The target is a DUF3562 domain-containing protein.

Target sequence: MEDTEKHDTIAKVSDLLAARYPDAPRPLVVRVVTEEYETLDAGRIRTYIPTLVEHGARNKLHREFARRNRET

Starting minibinder, 84 residues: SKKREKAKKKLLKKLKRLKKKAKDKDIIEVIDILIAKLKRVGDDEIVEALKNMANIIQNTPPKDVDKKLKEYNKEYMKRVIAVN

This is the structural model for those sequences.
Amino acid sequence: MEDTEKHDTIAKVSDLLAARYPDAPRPLVVRVVTEEYETLDAGRIRTYIPTLVEHGARNKLHREFARRNRET
Amino acid sequence: SKKREKAKKKLLKKLKRLKKKAKDKDIIEVIDILIAKLKRVGDDEIVEALKNMANIIQNTPPKDVDKKLKEYNKEYMKRVIAVN
Repeated sequence: MEDTEKHDTIAKVSDLLAARYPDAPRPLVVRVVTEEYETLDAGRIRTYIPTLVEHGARNKLHREFARRNRET
Repeated sequence: SKKREKAKKKLLKKLKRLKKKAKDKDIIEVIDILIAKLKRVGDDEIVEALKNMANIIQNTPPKDVDKKLKEYNKEYMKRVIAVN
């Protein structure tokens, strides 16, 4: 059941970031989110993990897919 | 930025104090993860998120920290969703 929580978190964060960075390939978004999750996946309390995963993955995607004048 | 580095230094000192006072193994593990993440970040938004989590740990009885962090995470995710 804990594996379900991990996959649910990865899916939710990946969906959010894929929407924000539409030029990012979905497999890349999932990989970045998964890697970030796994750097934090230690210990018993895990409820803060989605917040830190979203921040970390967003930072990495921003560097690769954010450009000047991102808003039309 | 000098402002971000000052905030990181102040928060790191606070997290180290919280770790020394903490008696709950699960809380100590969370604090260690926050310290490790803080050392790696270069983003003002995540420094603020780490500060908010540290404040929860400081101001919440150990038995309730998990619940409070869950509530914080839910509110954070609502805001991220709403931005889209």

Every structure and every effect on binding described here is a computational prediction, not a measurement.

## Round 1: D66Y + N84I

On binder helix 4, D66 rests against target I45 and hydrogen-bonds with target T47. The binder's last residue, N84, hydrogen-bonds to the backbone of target L16. The variant ranks far worse than the start, which remains the baseline.

The model cannot place this binder reliably. Disrupted hydrogen bonding is a plausible cause, but either replacement could be responsible.

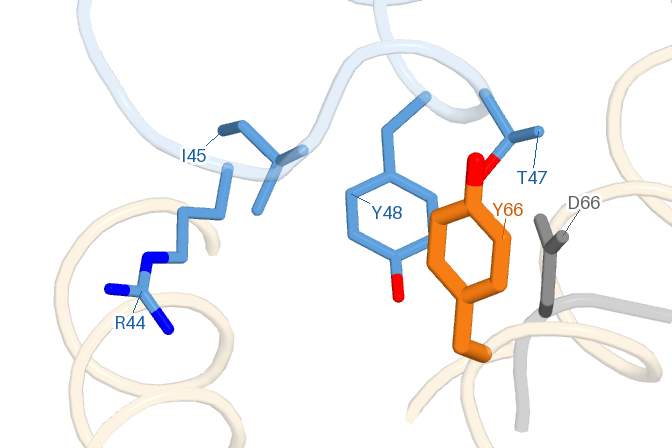
D66Y, with the old side chain in gray, the new one in orange, and target R44, I45, T47 and Y48 in blue. In every panel, a dashed line is a polar contact in that particular model; only those that persist from model to model count as bonds in the text.

## Round 2: I33R + V83S

I33, on binder helix 2, touches target A42 and Y48, while V83 on helix 4 has no steady partner. Predicted affinity rises sharply, and this becomes the baseline.

R33 keeps the contact with target Y48. S83 gains a backbone hydrogen bond with target R20, although binder N84 loses its bond to target L16. A small polar residue may suit the helix end beside an arginine, but the credit cannot be divided between the replacements.

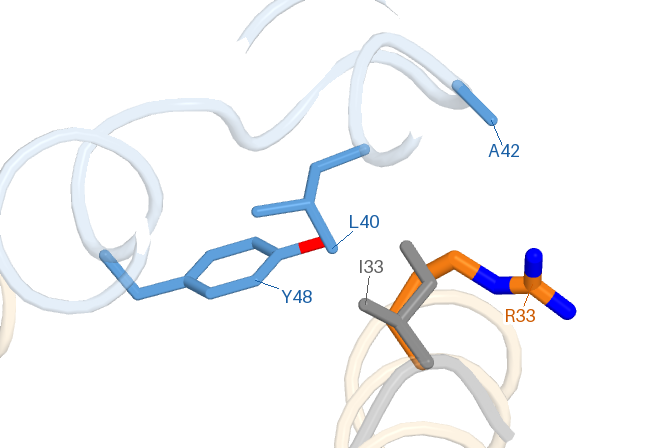
I33R beside target L40, A42 and Y48.

## Round 3: D43G + L50R + S83N

Binder loop residue D43 hydrogen-bonds to target H55, L50 on helix 3 lies against target L52, and S83 has its backbone bond with target R20. This combination scores far below the baseline and is dropped.

No dependable binding arrangement emerges. Putting a charge into a leucine-to-leucine contact is probably costly, though glycine also removes a hydrogen-bonding side chain and may loosen the loop.

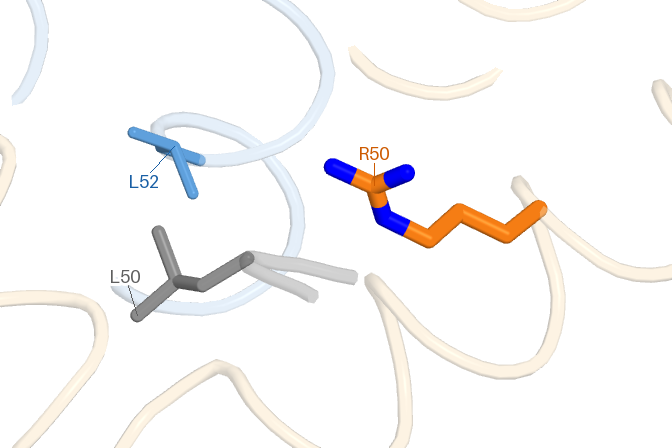
L50R near target L52, with the variant laid onto the earlier design's pose.

## Round 4: V30W + K37H + M53L

On binder helix 2, V30 sits against target I45 and Y48, and K37 grazes target E36 and L52. M53 on helix 3 contacts target Y48, T51 and L52. The variant underperforms in silico by a wide margin, so the baseline stands.

Its placement is too uncertain to read contacts from. Tryptophan may not fit the space valine fills, and branched leucine may not reproduce methionine's flexible reach.

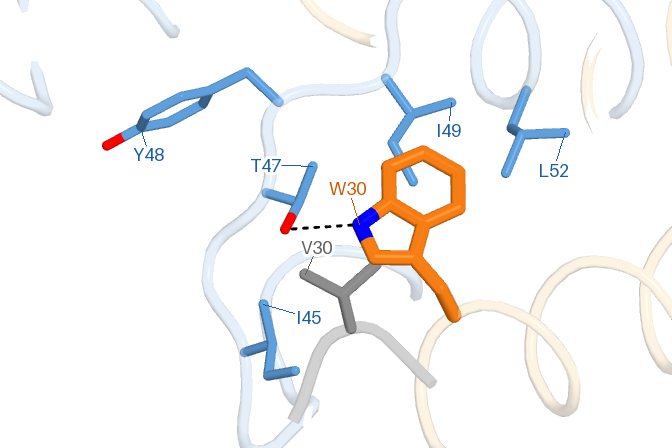
V30W among target I45, T47, Y48, I49 and L52.

## Round 5: I27K

I27, on binder helix 2, only brushes target I45. With lysine there, predicted affinity falls steeply, and isoleucine stays.

K27 makes no consistent contact with the target. Losing so marginal a contact hardly explains the drop. Perhaps isoleucine supports the binder's own helix packing in a way a charged side chain cannot.

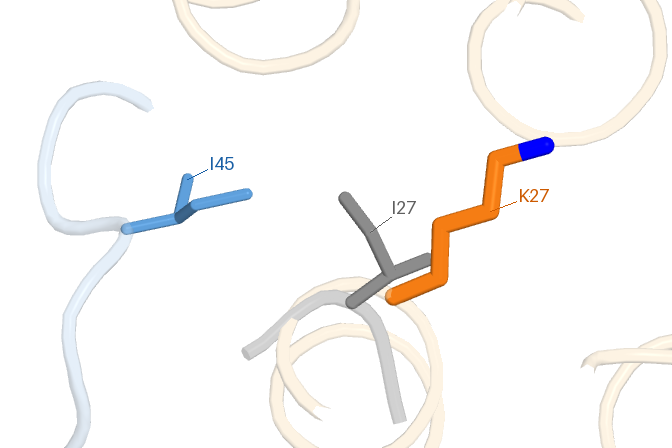
I27K next to target I45.

## Round 6: N52P + N73S + V80L

N52 on binder helix 3 has no regular target contact. On helix 4, N73 touches target P50 and hydrogen-bonds to the backbone and side chain of target T51, while V80 meets target E54. The variant ranks worse and is set aside.

S73 still bonds to target T51 and adds the backbone of target T47, but gives up target P50 and the T51 backbone. L80 reaches target L16 as well as E54. Binder P52 stays out of contact, yet proline could hurt by distorting its helix.

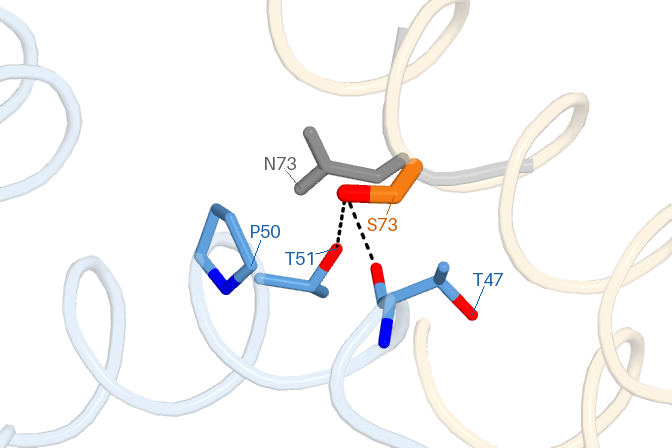
N73S with target T47, P50 and T51.

## Round 7: R33W + D43S + L69A

Binder R33 and L69, on helices 2 and 4, both lean on target Y48, and binder D43 bonds to target H55. The result scores far below the baseline, and nothing is kept.

The model finds no convincing complex. Changing both of these neighbours of target Y48 may spoil the fit around its ring, though this round alone cannot single out a cause.

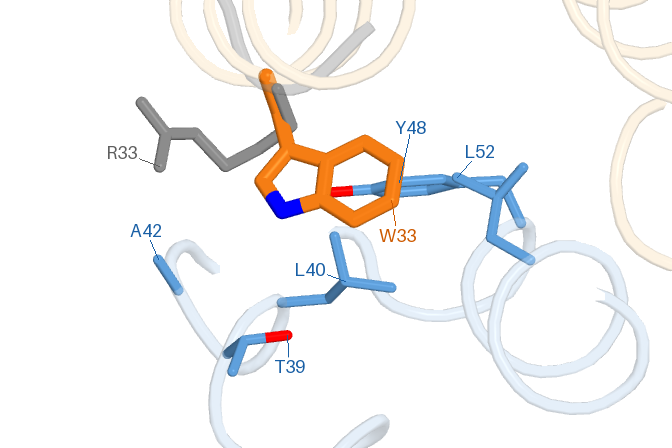
R33W near target T39, L40, A42, Y48 and L52, with the variant laid onto the earlier design's pose.

## Round 8: L69A

Here the only change is to binder L69, the helix 4 partner of target Y48. Predicted affinity again falls a long way, and leucine is retained.

Once more the binder has no reliable position. Alanine is probably too short to cover the tyrosine, leaving a gap in a hydrophobic contact. Since L69A alone is enough for a large drop, round 7 says little about R33W or D43S.

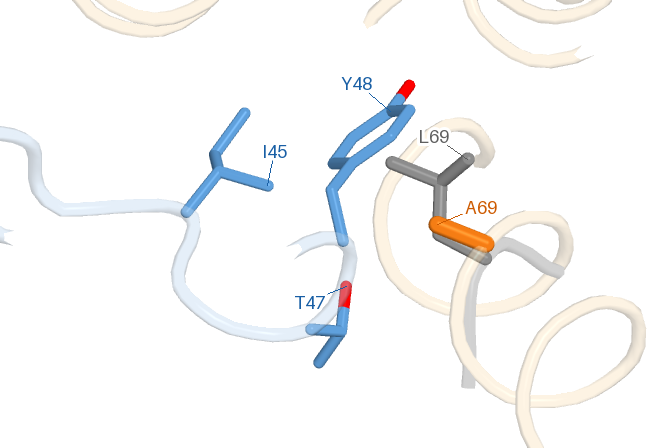
L69A beside target I45, T47 and Y48.

## Round 9: D26W

D26, early in binder helix 2, lies against target R44 and I45. The tryptophan variant ranks far worse, leaving the baseline unchanged.

No trustworthy contacts can be assigned. A small acidic side chain is a natural neighbour for arginine, and a large neutral ring presumably forfeits that attraction.

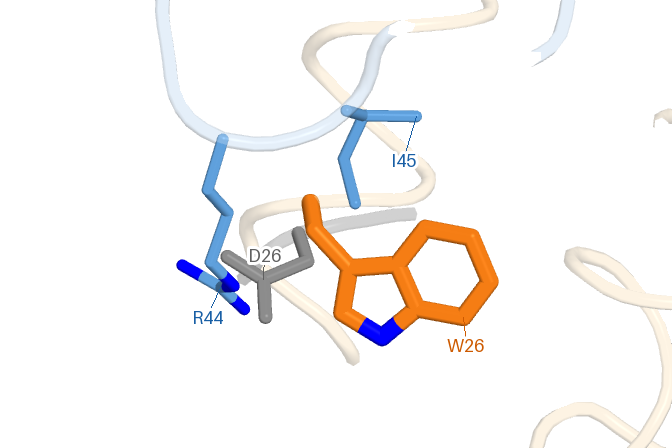
D26W next to target R44 and I45.

## Round 10: E29S

E29, on binder helix 2, presses against target A42. Serine outperforms it in silico and joins the baseline.

S29 only skims target A42 and G43, and binder N84 regains its bond to the backbone of target L16. Less contact is favored here, possibly because a long, charged side chain crowds this target loop without finding a charged partner.

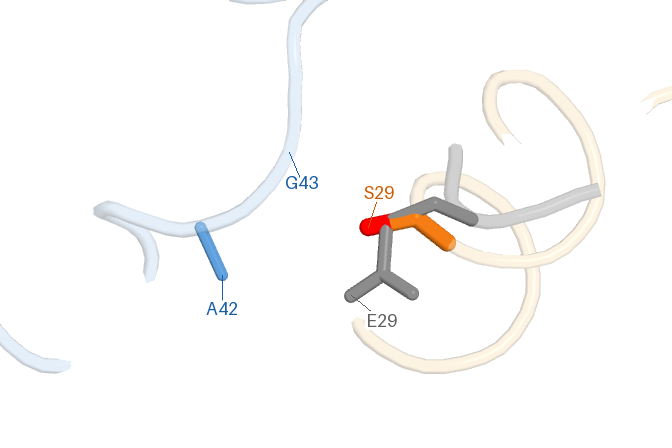
E29S beside target A42 and G43.

## Round 11: A49I

A49, on binder helix 3, makes only glancing contact with target T51 and H55. The replacement scores above the baseline and is carried forward.

I49 settles against target H55. That histidine also gains a hydrogen bond from binder D43 and contact with binder E45, while losing contact with binder Y76. The larger hydrophobic side chain seems to fill spare room beside the ring.

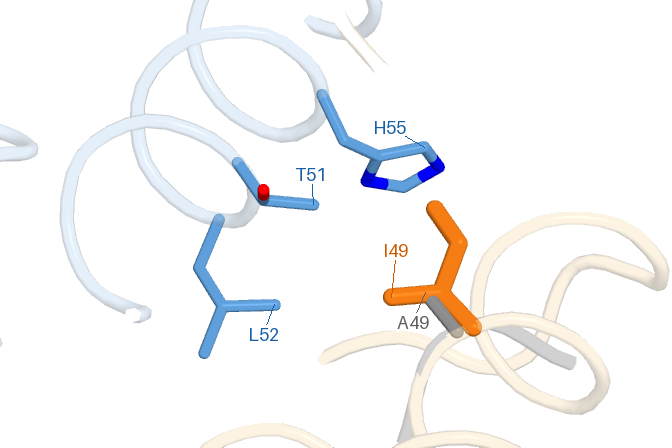
A49I with target T51, L52 and H55.

## Round 12: Y76N

Y76, on binder helix 4, lies across target T51 and E54 and hydrogen-bonds to target E54 and R58. Predicted affinity falls with asparagine, so tyrosine stays.

N76 touches only target T51. Binder I49 also loses target H55, and binder S83 and N84 lose their bonds to target R20. Asparagine can hydrogen-bond, but it is probably too short to reach tyrosine's partners.

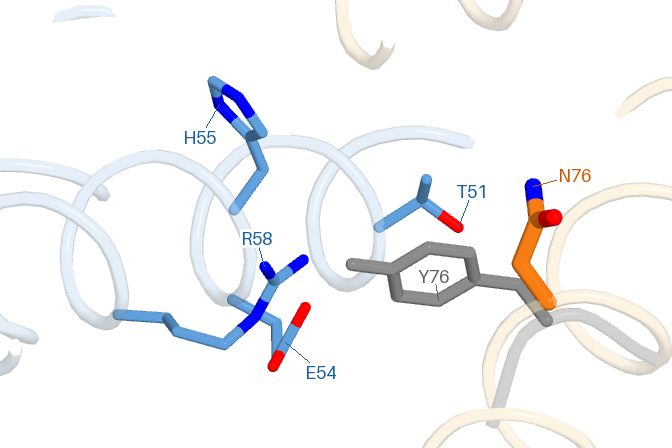
Y76N facing target T51, E54, H55 and R58.

## Round 13: N84W

At the binder's tip, N84 now hydrogen-bonds to target R20 and the backbone of target L16. The variant ranks worse than the baseline and is not kept.

W84 rests on the same target residues without those bonds, and binder S83 loses its bond to target R20. Added surface apparently does not make up for polar pairing at this end.

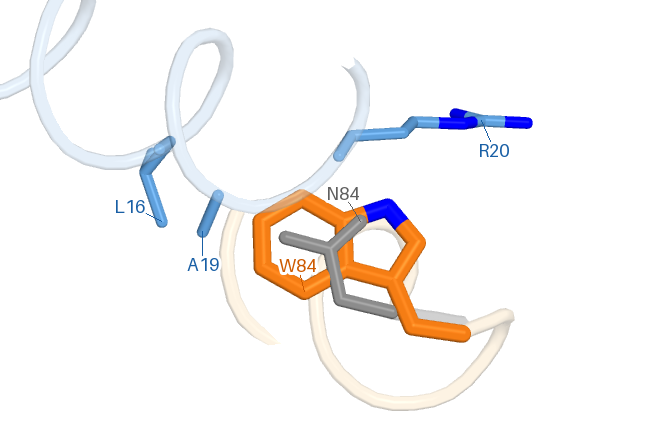
N84W near target L16, A19 and R20.

## Round 14: E45L + L50Y

On binder helix 3, E45 touches target H55 and forms a salt bridge with target R58, while L50 meets target L52. The pair underperforms in silico, and the baseline holds.

L45 contacts target H55 and N59, and Y50 still meets target L52. Elsewhere, binder K37 picks up target T39 and L40, and binder L34 leaves target Y48. The lost salt bridge may outweigh the gains, or tyrosine's bulk may disturb the fit.

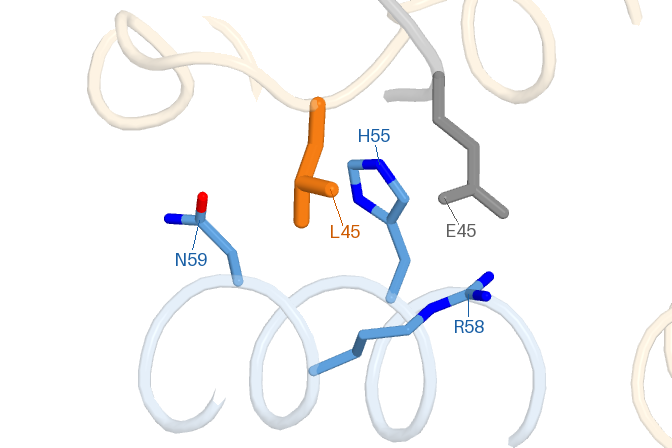
E45L near target H55, R58 and N59, with the old binder laid onto the new pose.

## Round 15: D26P + D43E + D66I

Binder D26 adjoins target R44 and I45, and binder D43 bonds to target H55 and N59. Binder D66 touches target I45 and bonds with target T47. Replacing these aspartates sends predicted affinity far down, and the variant is discarded.

The model does not settle on a docking geometry. Proline could strain the backbone, glutamate could overshoot its partners, and isoleucine has no side-chain group for hydrogen bonding. Any of these might contribute.

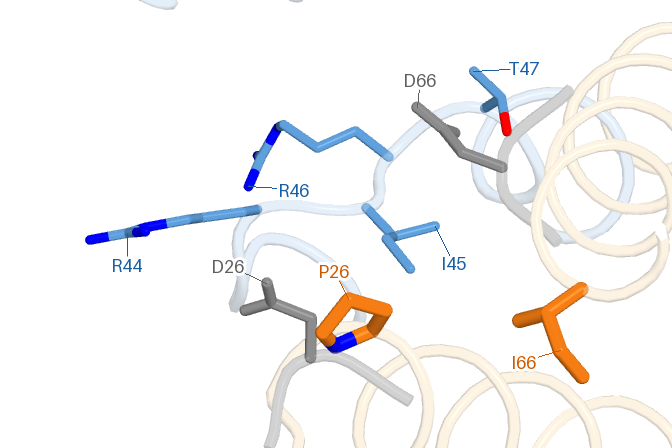
D66I and D26P near target R44, I45, R46 and T47, with the variant laid onto the earlier design's pose.

## Round 16: R33L + I46G + D66N

Binder R33 now contacts target L40 and Y48, I46 on helix 3 touches target H55, and D66 engages target I45 and T47. This variant ranks better and becomes the baseline.

L33 spreads over target L40, D41, A42 and Y48. G46 makes a backbone hydrogen bond with target H55, and N66 preserves aspartate's contacts. Binder R40 gains a hold on target T39, while binder L34, L50 and N73 lose some packing. Leucine may suit this largely nonpolar patch, and glycine may let the histidine approach, but neither is tested alone.

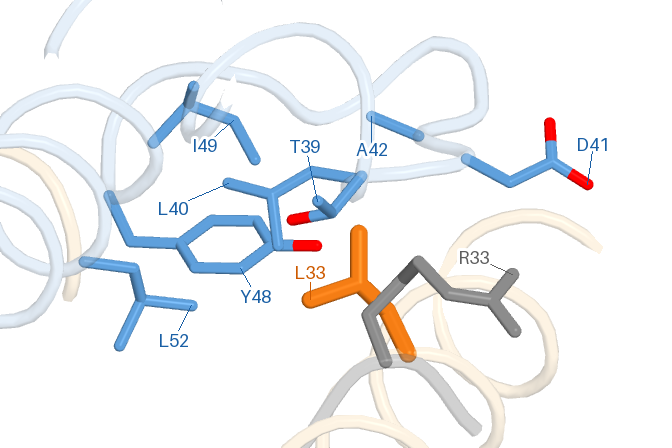
R33L among target T39, L40, D41, A42, Y48, I49 and L52.

## Round 17: Y76D

Binder Y76 still contacts target T51 and E54, with hydrogen bonds to target E54 and R58. Aspartate scores below the baseline and is not adopted.

D76 keeps target T51 but loses the bonds and puts a negative charge near target E54. Repulsion may add to the cost, although neutral asparagine also falls short here, which suggests that losing the ring and its reach is the shared problem.

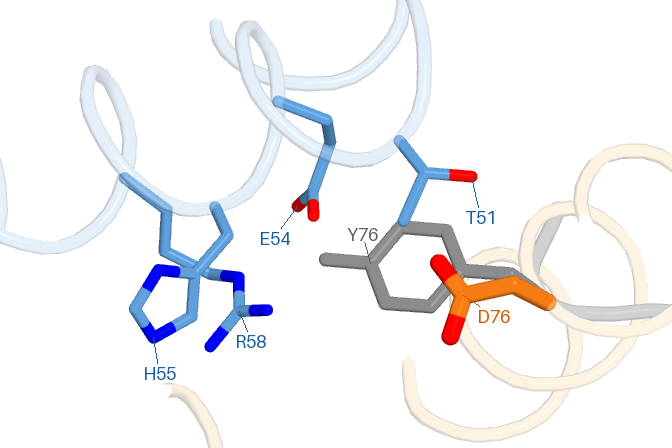
Y76D facing target T51, E54, H55 and R58.

## Round 18: N73F

Binder N73 hydrogen-bonds to both the backbone and side chain of target T51. Phenylalanine ranks far worse, so asparagine remains.

F73 touches target T47, Y48 and T51 but cannot supply those bonds. Binder V30 also loses target Y48, and binder R40 loses target T39. The ring probably leaves polar groups unpaired and shifts the surrounding interface.

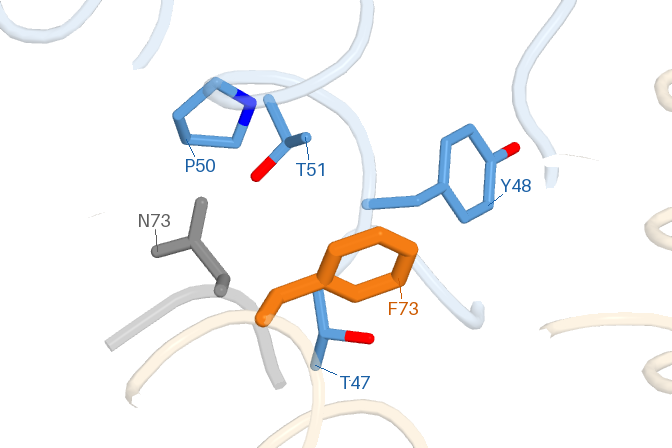
N73F with target T47, Y48, P50 and T51.

## Round 19: D26W + L34W

On binder helix 2, D26 touches target R44 and I45, now with a salt bridge to that arginine. L34 lightly contacts target Y48 and L52. Predicted affinity falls, and neither replacement is kept.

W26 touches the same residues without the salt bridge. W34 meets target Y48 as binder L33 loses target D41 and Y48, suggesting competition for space. Unlike in round 9, D26W gives an interpretable complex, but the baseline has changed too, so L34W cannot be credited with a rescue.

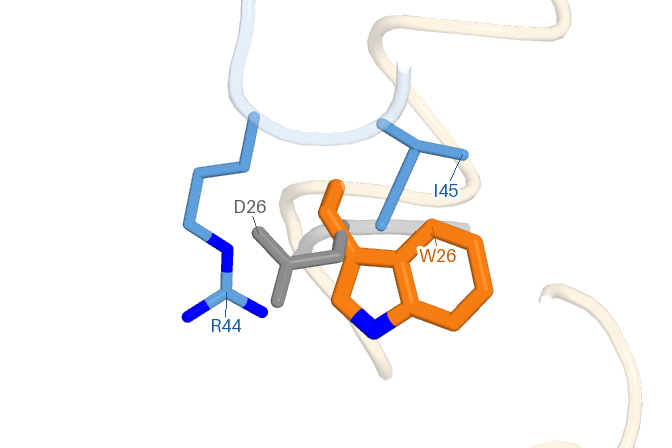
D26W beside target R44 and I45.

## The resulting design

The best design overall comes from round 16. Relative to the start it carries E29S + I33L + I46G + A49I + D66N + V83S, and it ranks far better, with a confidently predicted interface.

Final sequence: SKKREKAKKKLLKKLKRLKKKAKDKDIISVIDLLIAKLKRVGDDEGVEILKNMANIIQNTPPKDVNKKLKEYNKEYMKRVIASN

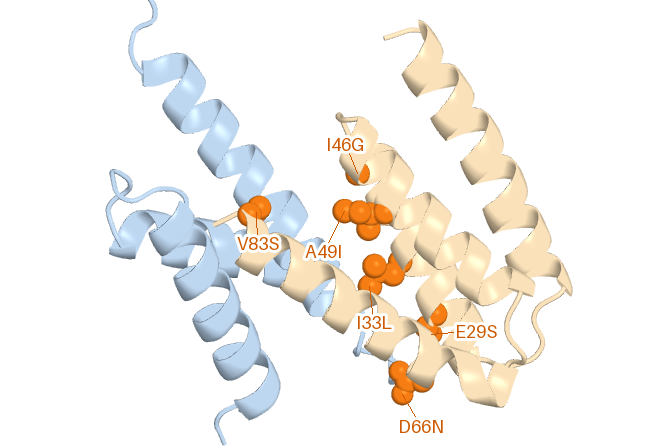
The whole final complex, with the target in pale blue, the binder in pale orange, and side chains that differ from the start as orange spheres.

## What this target wants from a binder

The predictions favor medium-sized hydrophobic side chains around target Y48 and its neighbours, supplied by binder V30, L33, M53 and L69. The evidence is clearest for L69, where trimming to alanine alone is very costly, whereas position 33 also accommodates arginine. Isoleucine is preferred over alanine at binder position 49, against target H55, and over lysine at position 27, despite little direct contact there.

Around that patch, they favor polar groups with the right reach. On helix 4, that means asparagine or aspartate at 66 for target T47, asparagine at 73 for target T51, and tyrosine at 76 for target E54 and R58. Binder S83 and N84 pair with target R20. Acidic binder residues D26 and E45 complement target R44 and R58, and binder D43 bonds to target H55 and N59. Small residues appear to suit binder position 29 and, less certainly, 46.

The predictions argue against trading hydrogen bonds or a salt bridge for aromatic bulk at binder positions 26, 73 and 84, and against shortening L69 or Y76. Helix prolines, tryptophan at 30 and arginine at 50 also look risky, though they appear only alongside other replacements.